Designing a nanobody against a DUF3572 domain-containing protein

Target, a DUF3572 domain-containing protein from Alphaproteobacteria: MNQELADITALQAVAYLLSDEKRISWLLGETGLSSDELRLSPDNPDILAGILDFLLAHEEILIDFCACNELDPNLLQQIRPFFPGAYQEFHTP

Starting nanobody, numbered sequentially along its chain: EVQLVESGGGLVQAGESLRLSCAASGSVSEIVSEGWYRQPPGKQREGVAAILSDGSTSYAESVKGRFAISKANAKNTVYLQMNSLRPEDTAVYYCKVISRRGLYWGQGTQVTVSS

The predicted pose of the binder on its target:
Amino acid sequence: MNQELADITALQAVAYLLSDEKRISWLLGETGLSSDELRLSPDNPDILAGILDFLLAHEEILIDFCACNELDPNLLQQIRPFFPGAYQEFHTP
Amino acid sequence: EVQLVESGGGLVQAGESLRLSCAASGSVSEIVSEGWYRQPPGKQREGVAAILSDGSTSYAESVKGRFAISKANAKNTVYLQMNSLRPEDTAVYYCKVISRRGLYWGQGTQVTVSS
Repeated sequence: MNQELADITALQAVAYLLSDEKRISWLLGETGLSSDELRLSPDNPDILAGILDFLLAHEEILIDFCACNELDPNLLQQIRPFFPGAYQEFHTP
Repeated sequence: EVQLVESGGGLVQAGESLRLSCAASGSVSEIVSEGWYRQPPGKQREGVAAILSDGSTSYAESVKGRFAISKANAKNTVYLQMNSLRPEDTAVYYCKVISRRGLYWGQGTQVTVSS
């Protein structure tokens, strides 16, 4: 597992969410992410982290995303540490 | 793979307009978002405008009301109409595409606005 694979996987999640207006609305409402930042700078690591947290919190969408992209559902848990985490990144290991 | 070719940059006077074009080729059916970033001299690259596959658009606050993004799906081309240009709009403008396979950038086109 490395940063490059994590980045690719996170961008696949961005594309998955951006293709469906209902998913975008649900993501924005639950995470508090900025709609403009999501659409203008989706490769921002803070945006990617929020998207991963959203998917990890919703098993139905997580499984569908992974099926659409031929990914192991456990992969997202493995890549999450490569991105900023508000609660974890403030308390160094 | 998606290939991006930008055009339309140049030197203009403040208050004038330019239209940038970005033609996409390759795996274009997987594109979910198209847009523009810019890099002002000595500054970080910043998002300018984006258009999603459903036609919805977003703009940076500094360009709202002056810039308009549109796309011609039959030509796989996205446009950025830049009106009422200001010296602070001076930057290299990059076309950006997000597909299910990754993020793609164009080579950049210089826009220079003199006062």

All structures and binding outcomes here were predicted by computation, and none was measured.

1. Once Leu52→Ala/Asp54→Glu was made, the binder was predicted to grip the target more loosely than the starting design, which remained the reference. In CDR2, Leu52 had rested against target Leu18 and Arg39, while Asp54 lay near the like-charged target Glu21. The candidate could not be placed reliably, but alanine plausibly gave up packing while glutamate kept the unfavorable charge.

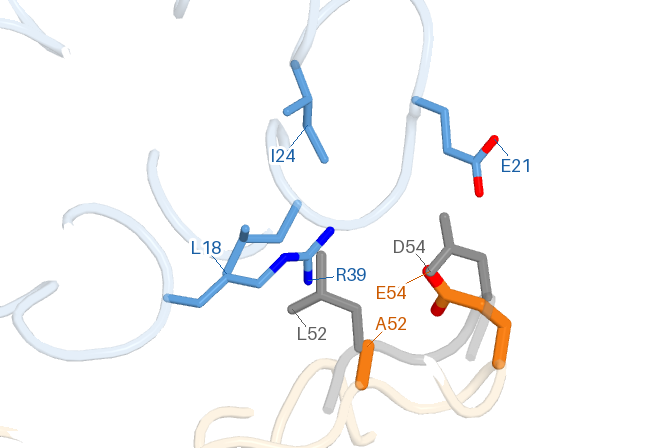
Leu52→Ala/Asp54→Glu near target Leu18, Glu21 and Arg39, with old side chains gray, new ones orange and target residues blue. The close-ups each come from a single predicted structure, whose polar contacts are dashed; the discussion ignores those that don't recur across predictions.

2. Ser33→Leu/Glu34→Met was flagged as probably tighter in predicted binding and became the reference. In CDR1, Ser33 had only grazed target Leu18 and Arg39, whereas leucine packed against both. Elsewhere, binder Ala50, Ile98 and Leu103 gained contacts with target Arg39, Ala15 and Leu11, respectively. Position 34 made no lasting contact before or after, so leucine's nonpolar surface offered the more direct explanation, although neither mutation was tested alone.

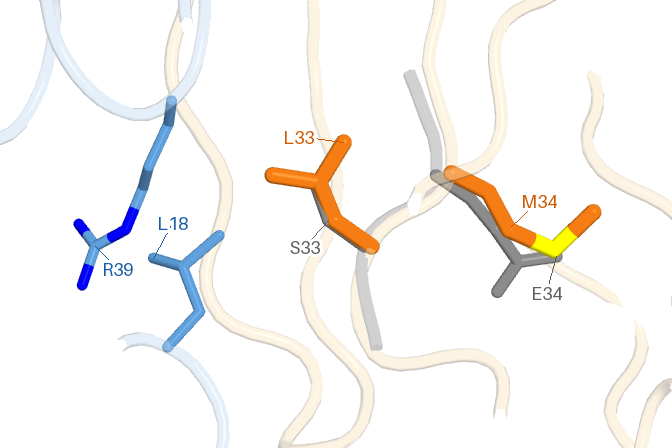
Ser33→Leu/Glu34→Met with target Leu18 and Arg39.

3. With Leu52→Phe/Leu103→Met, the modelled grip was far worse, and the reference stood. Leu52 had lain against target Arg39, and Leu103, in CDR3, against target Leu11 and Asp43. No dependable structure emerged, so crowding by the aromatic ring was only a possibility.

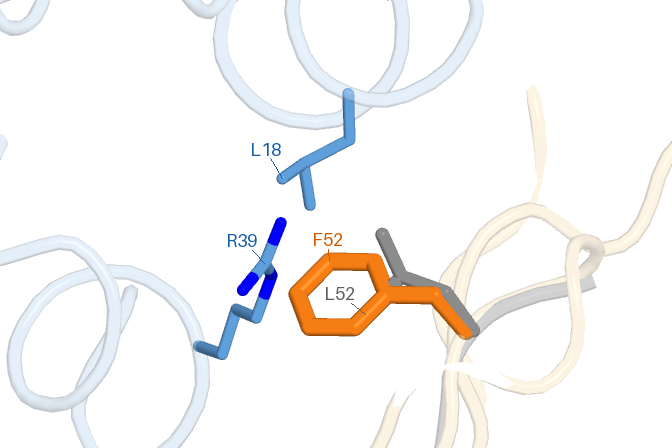
Leu52→Phe, overlaid on the earlier design's pose, beside target Leu18 and Arg39.

4. Leu33→Asp/Arg100→Gln pushed predicted binding downward and was dropped. Asp33 lost leucine's packing against target Leu18 and Arg39 and merely brushed the arginine, forming no salt bridge. Binder position 100 touched the target lightly in both forms. New contacts elsewhere, including a hydrogen bond from binder Ser56 to target Arg39, apparently did not compensate.

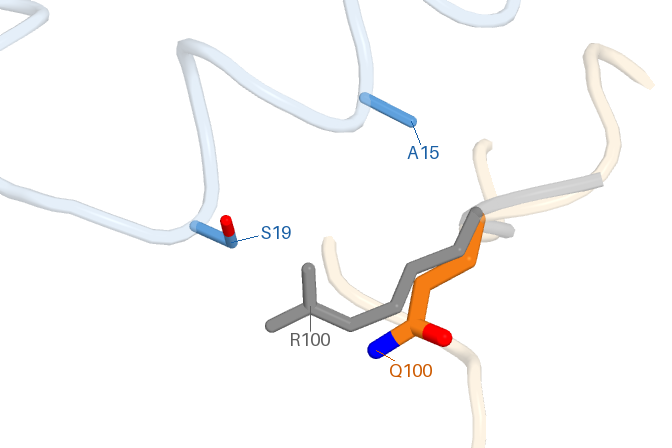
Arg100→Gln near target Ala15 and Ser19.

5. Once Tyr59→Trp/Ser99→Lys/Leu103→Phe was made, the binder was expected to hold more loosely than the reference, which was kept. Binder positions 59 and 99 stayed at the margin of the interface. Phe103 retained leucine's contacts with target Leu11 and Asp43 and added target Pro42, so the contacts did not explain the decline.

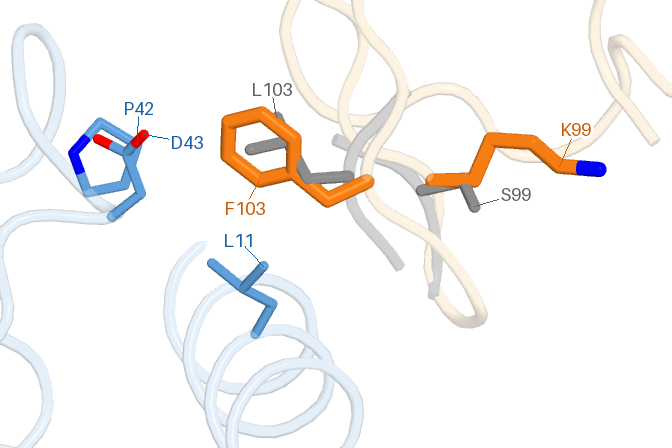
Leu103→Phe/Ser99→Lys with target Leu11, Pro42 and Asp43.

6. Leu52→Phe/Tyr59→Glu/Ile98→Pro was flagged by the prediction as probably far looser and was discarded. Leu52 had packed against target Arg39 and Ile98 against target Ala15 and Pro42, while Tyr59 had skimmed target Asp36 and Leu40. The new arrangement was uncertain. Proline may have distorted CDR3, or the added ring or charge may have fitted poorly.

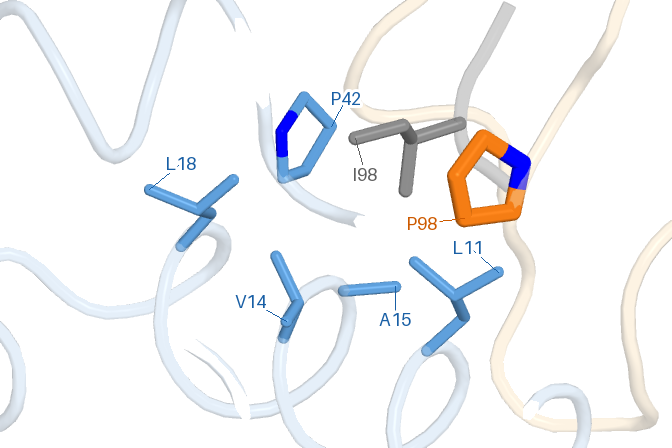
Ile98→Pro among target Leu11, Val14, Ala15, Leu18 and Pro42.

7. With Leu33→Ile/Ser58→Thr/Leu103→Phe, the computed grip was worse, leaving the reference unchanged. Ser58 had hydrogen-bonded to target Asp36 and nestled against target Asp36, Arg39 and Leu40, and both replaced leucines had supplied packing. The candidate had no trustworthy pose. Isoleucine and threonine branch next to the backbone, so even these conservative mutations could have disturbed a close fit.

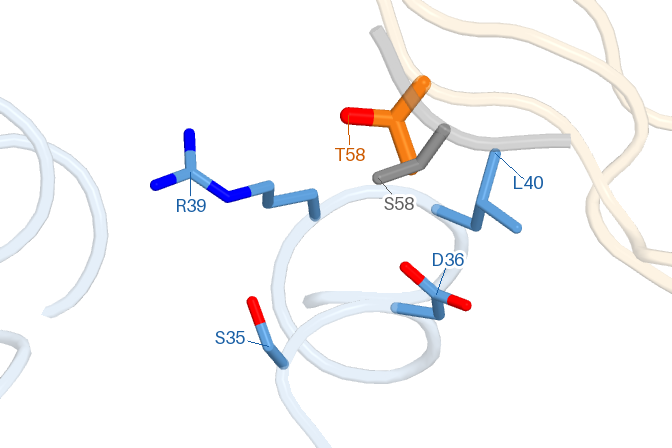
Ser58→Thr beside target Ser35, Asp36, Arg39 and Leu40.

8. Ser58→Asp/Leu103→Phe drove predicted binding sharply downward and was not kept. It replaced the serine bonded to target Asp36 and the leucine lying against target Leu11 and Asp43. Repulsion between binder Asp58 and target Asp36 was a reasonable inference, though there was no reliable structure to support it.

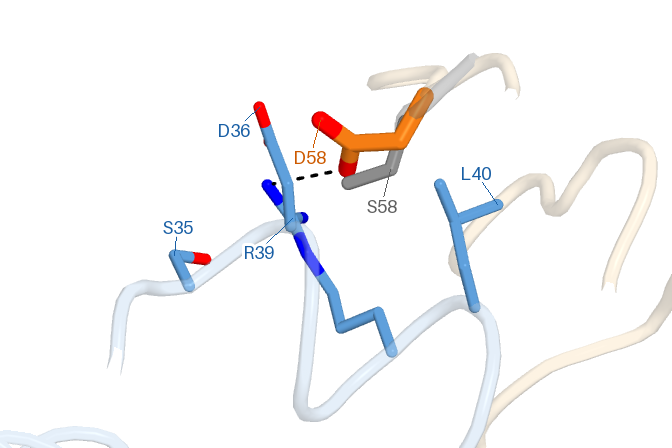
Ser58→Asp beside target Ser35, Asp36, Arg39 and Leu40.

9. Once Lys96→Glu/Arg100→Ser/Leu103→Ser was made, the predicted hold was looser, and the reference remained. Lys96 had donated hydrogen bonds to the backbone of target Arg39 and Leu40, which a glutamate side chain could not do. Ser103 scarcely reached target Leu11 and lost target Asp43, while binder position 100 stayed peripheral. These losses may have outweighed new hydrogen bonds from binder Tyr37 and Ser56 to target Arg39.

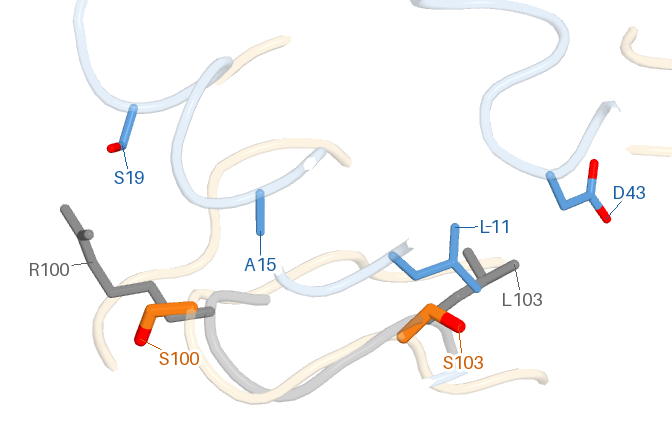
Arg100→Ser/Leu103→Ser with target Leu11, Ala15, Ser19 and Asp43.

10. Leu33→Asn/Leu52→Ser/Lys96→Pro was flagged as probably looser in modelled binding and was set aside. Both leucines had packed against target Arg39, and Lys96 had bonded to its backbone. The candidate's placement was unresolved, but small polar side chains presumably covered the arginine's hydrocarbon stem less well.

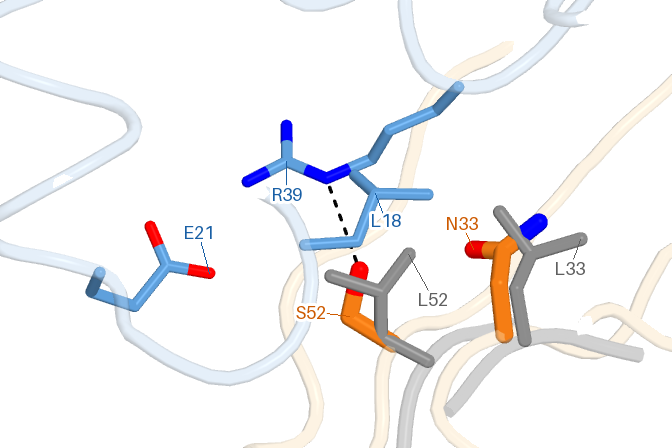
Leu52→Ser/Leu33→Asn near target Leu18, Glu21 and Arg39.

11. With Leu52→Glu/Ile98→Leu/Ser99→Thr, the binder was predicted to grip far better, and it became the reference. Glu52 kept the packing against target Arg39 and added a salt bridge, its methylenes suiting the stem and its carboxylate the charged tip. Where Ile98 had met target Ala15 and Pro42, Leu98 lay on a nonpolar helical patch of target Leu11, Val14 and Ala15. Thr99, like serine, only grazed target Ala15, and binder Ser58 gained a hydrogen bond to target Arg39. Both charge pairing and hydrophobic fit may have contributed.

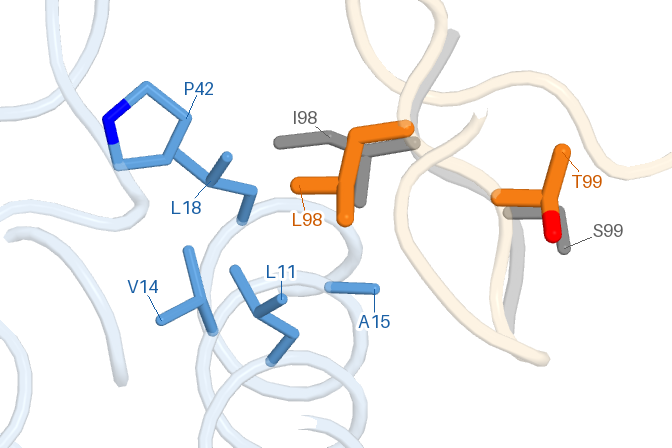
Ile98→Leu/Ser99→Thr with target Leu11, Val14, Ala15, Leu18 and Pro42.

12. Val32→Ile/Glu52→Trp/Ser58→Asn sent computed binding steeply downward and was rejected. Trp52 reached target Leu18, Arg39 and Pro42 and bonded to the arginine's backbone, but the salt bridge was gone. Asn58 lacked serine's hydrogen bonds to target Asp36 and Arg39, and Ile32 kept target Ala15 but lost Leu18. Binder Leu33 and Ala50 also stopped packing against target Arg39, suggesting that the larger side chains had disrupted the cluster around it.

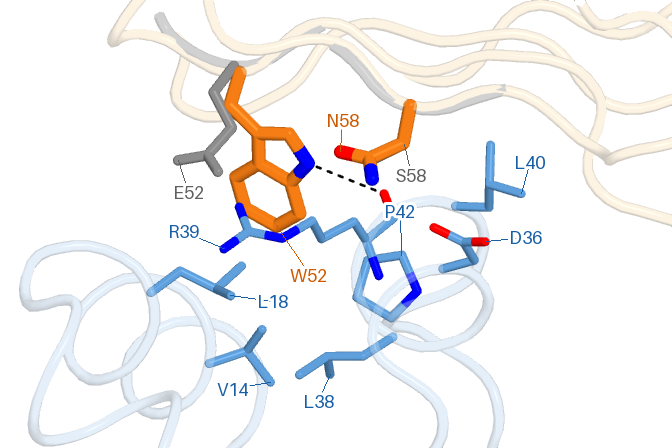
Glu52→Trp/Ser58→Asn, with the old binder overlaid on the new pose, near target Leu18, Asp36, Arg39 and Pro42.

13. Once Val32→Gly/Ser58→Val/Leu98→Phe was made, the expected grip was looser than that of the reference, which stayed. Gly32 surrendered valine's packing against target Ala15 and Leu18. Val58 kept serine's neighbors but had no hydroxyl to bond with target Asp36 and Arg39. Phe98 traded target Leu11 for Leu18 and Pro42, and binder Glu52 now lay near the like-charged target Glu21. Any of these changes could have been costly.

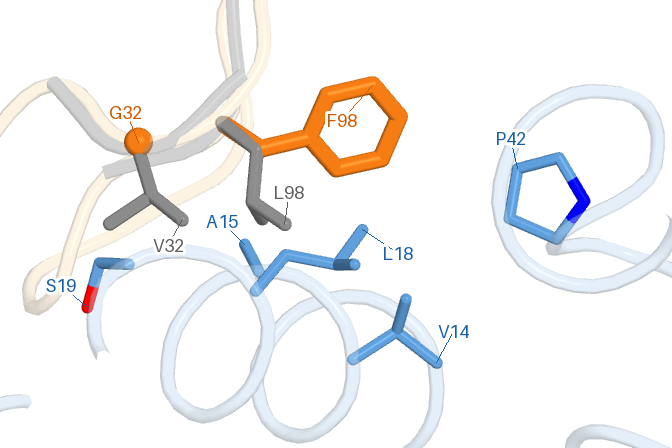
Leu98→Phe/Val32→Gly, with the old binder overlaid on the new pose, near target Val14, Ala15, Leu18 and Pro42.

14. Val32→Leu/Ser58→Pro/Lys96→Asp was flagged as probably far looser in predicted binding and went no further. Pro58 preserved the packing but lost serine's hydrogen bonds, and Asp96 made no lasting contact where lysine had bonded to the target backbone. Leu32 exchanged target Leu18 for Ser19, while binder Leu98 lost target Leu11 and Val14. Both the polar and nonpolar parts of the interface seemed to suffer.

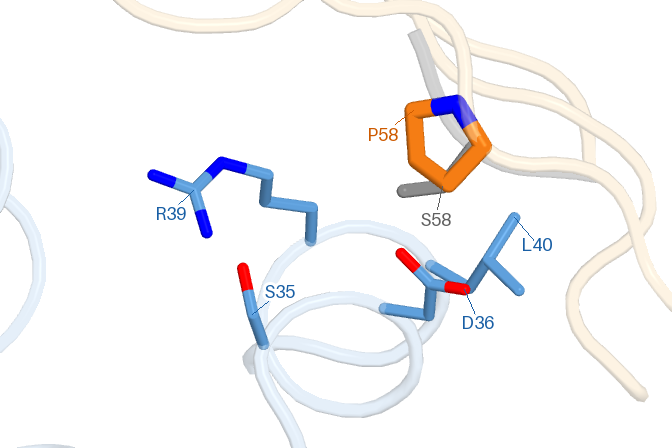
Ser58→Pro beside target Ser35, Asp36, Arg39 and Leu40.

15. With Ser56→Asp/Lys96→Val/Gly102→Asn, the modelled grip was better, and this candidate became the reference. Ser56 had only brushed target Arg39, whereas Asp56 formed a salt bridge with it. Asn102 packed against target Ile8, where glycine had merely skimmed target Gln12, and the backbone of binder Arg101 gained a hydrogen bond to that glutamine. Val96 made no steady contact, so lysine's hydrogen bonds were apparently dispensable alongside these gains.

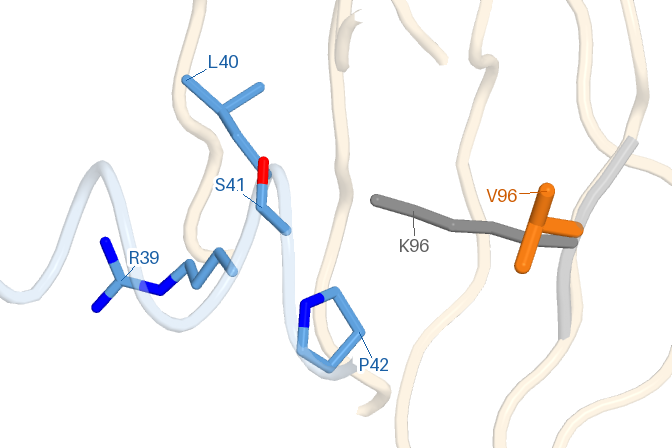
Lys96→Val near target Arg39, Leu40, Ser41 and Pro42.

16. Leu33→Tyr/Thr99→Arg/Asn102→Ala pushed predicted binding far downward, and the reference held. Leu33 had packed against target Arg39 and Asn102 against target Ile8, while Thr99 had lightly touched target Ala15. Tyrosine may have been too large and alanine too short, but without a credible pose the cause remained open.

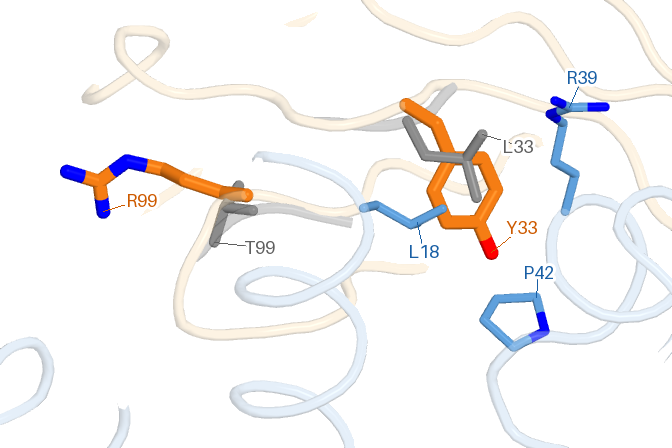
Leu33→Tyr/Thr99→Arg, overlaid on the earlier design's pose, with target Leu18, Arg39 and Pro42.

The best design was candidate 15, carrying Ser33→Leu/Glu34→Met/Leu52→Glu/Ser56→Asp/Lys96→Val/Ile98→Leu/Ser99→Thr/Gly102→Asn. Its interface was modelled with confidence, and its predicted binding was far better than that of the starting nanobody.

Its sequence: EVQLVESGGGLVQAGESLRLSCAASGSVSEIVLMGWYRQPPGKQREGVAAIESDGDTSYAESVKGRFAISKANAKNTVYLQMNSLRPEDTAVYYCVVLTRRNLYWGQGTQVTVSS

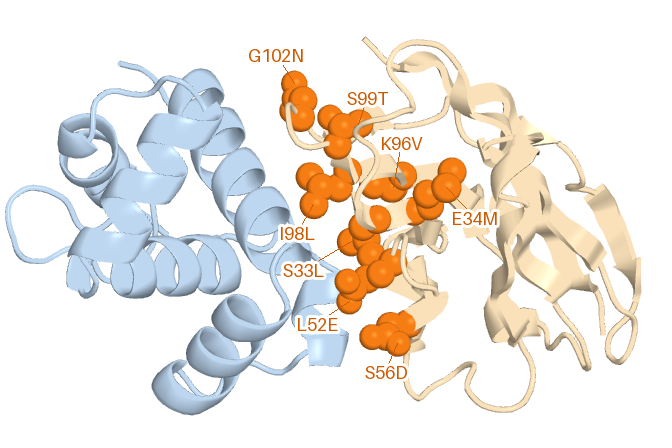
The final complex, with the target pale blue, the binder pale orange and side chains that differ from the start as orange spheres.

The predictions favored a binder that surrounded target Arg39, with Leu33 and Ala50 providing nonpolar packing and the acidic Glu52 and Asp56 pairing with its charge. The small, hydroxyl-bearing Ser58 bonded to target Asp36 and Arg39, and every candidate that replaced it fared worse. Framework Tyr37 added packing and hydrogen bonds to target Asp43 and the backbone of target Leu40.

Along the target helix bearing Leu11, Val14, Ala15 and Leu18, the predictions favored the binder's medium-sized aliphatic Val32, Leu98 and Leu103. Polar CDR3 residues completed this surface, with Arg100 bonding to target Ser19, the Arg101 backbone bonding to target Gln12, and Asn102 resting against target Ile8.

The predictions disfavored binders with aromatic rings at 33, 52, 98 or 103, small side chains at 32, 52 or 103, or proline at 58, 96 or 98. Negative charge appeared to depend on placement, accompanying gains at 52 and 56 but losses at 33, 58, 59 and 96. Because every candidate combined mutations, each of these preferences remained an inference.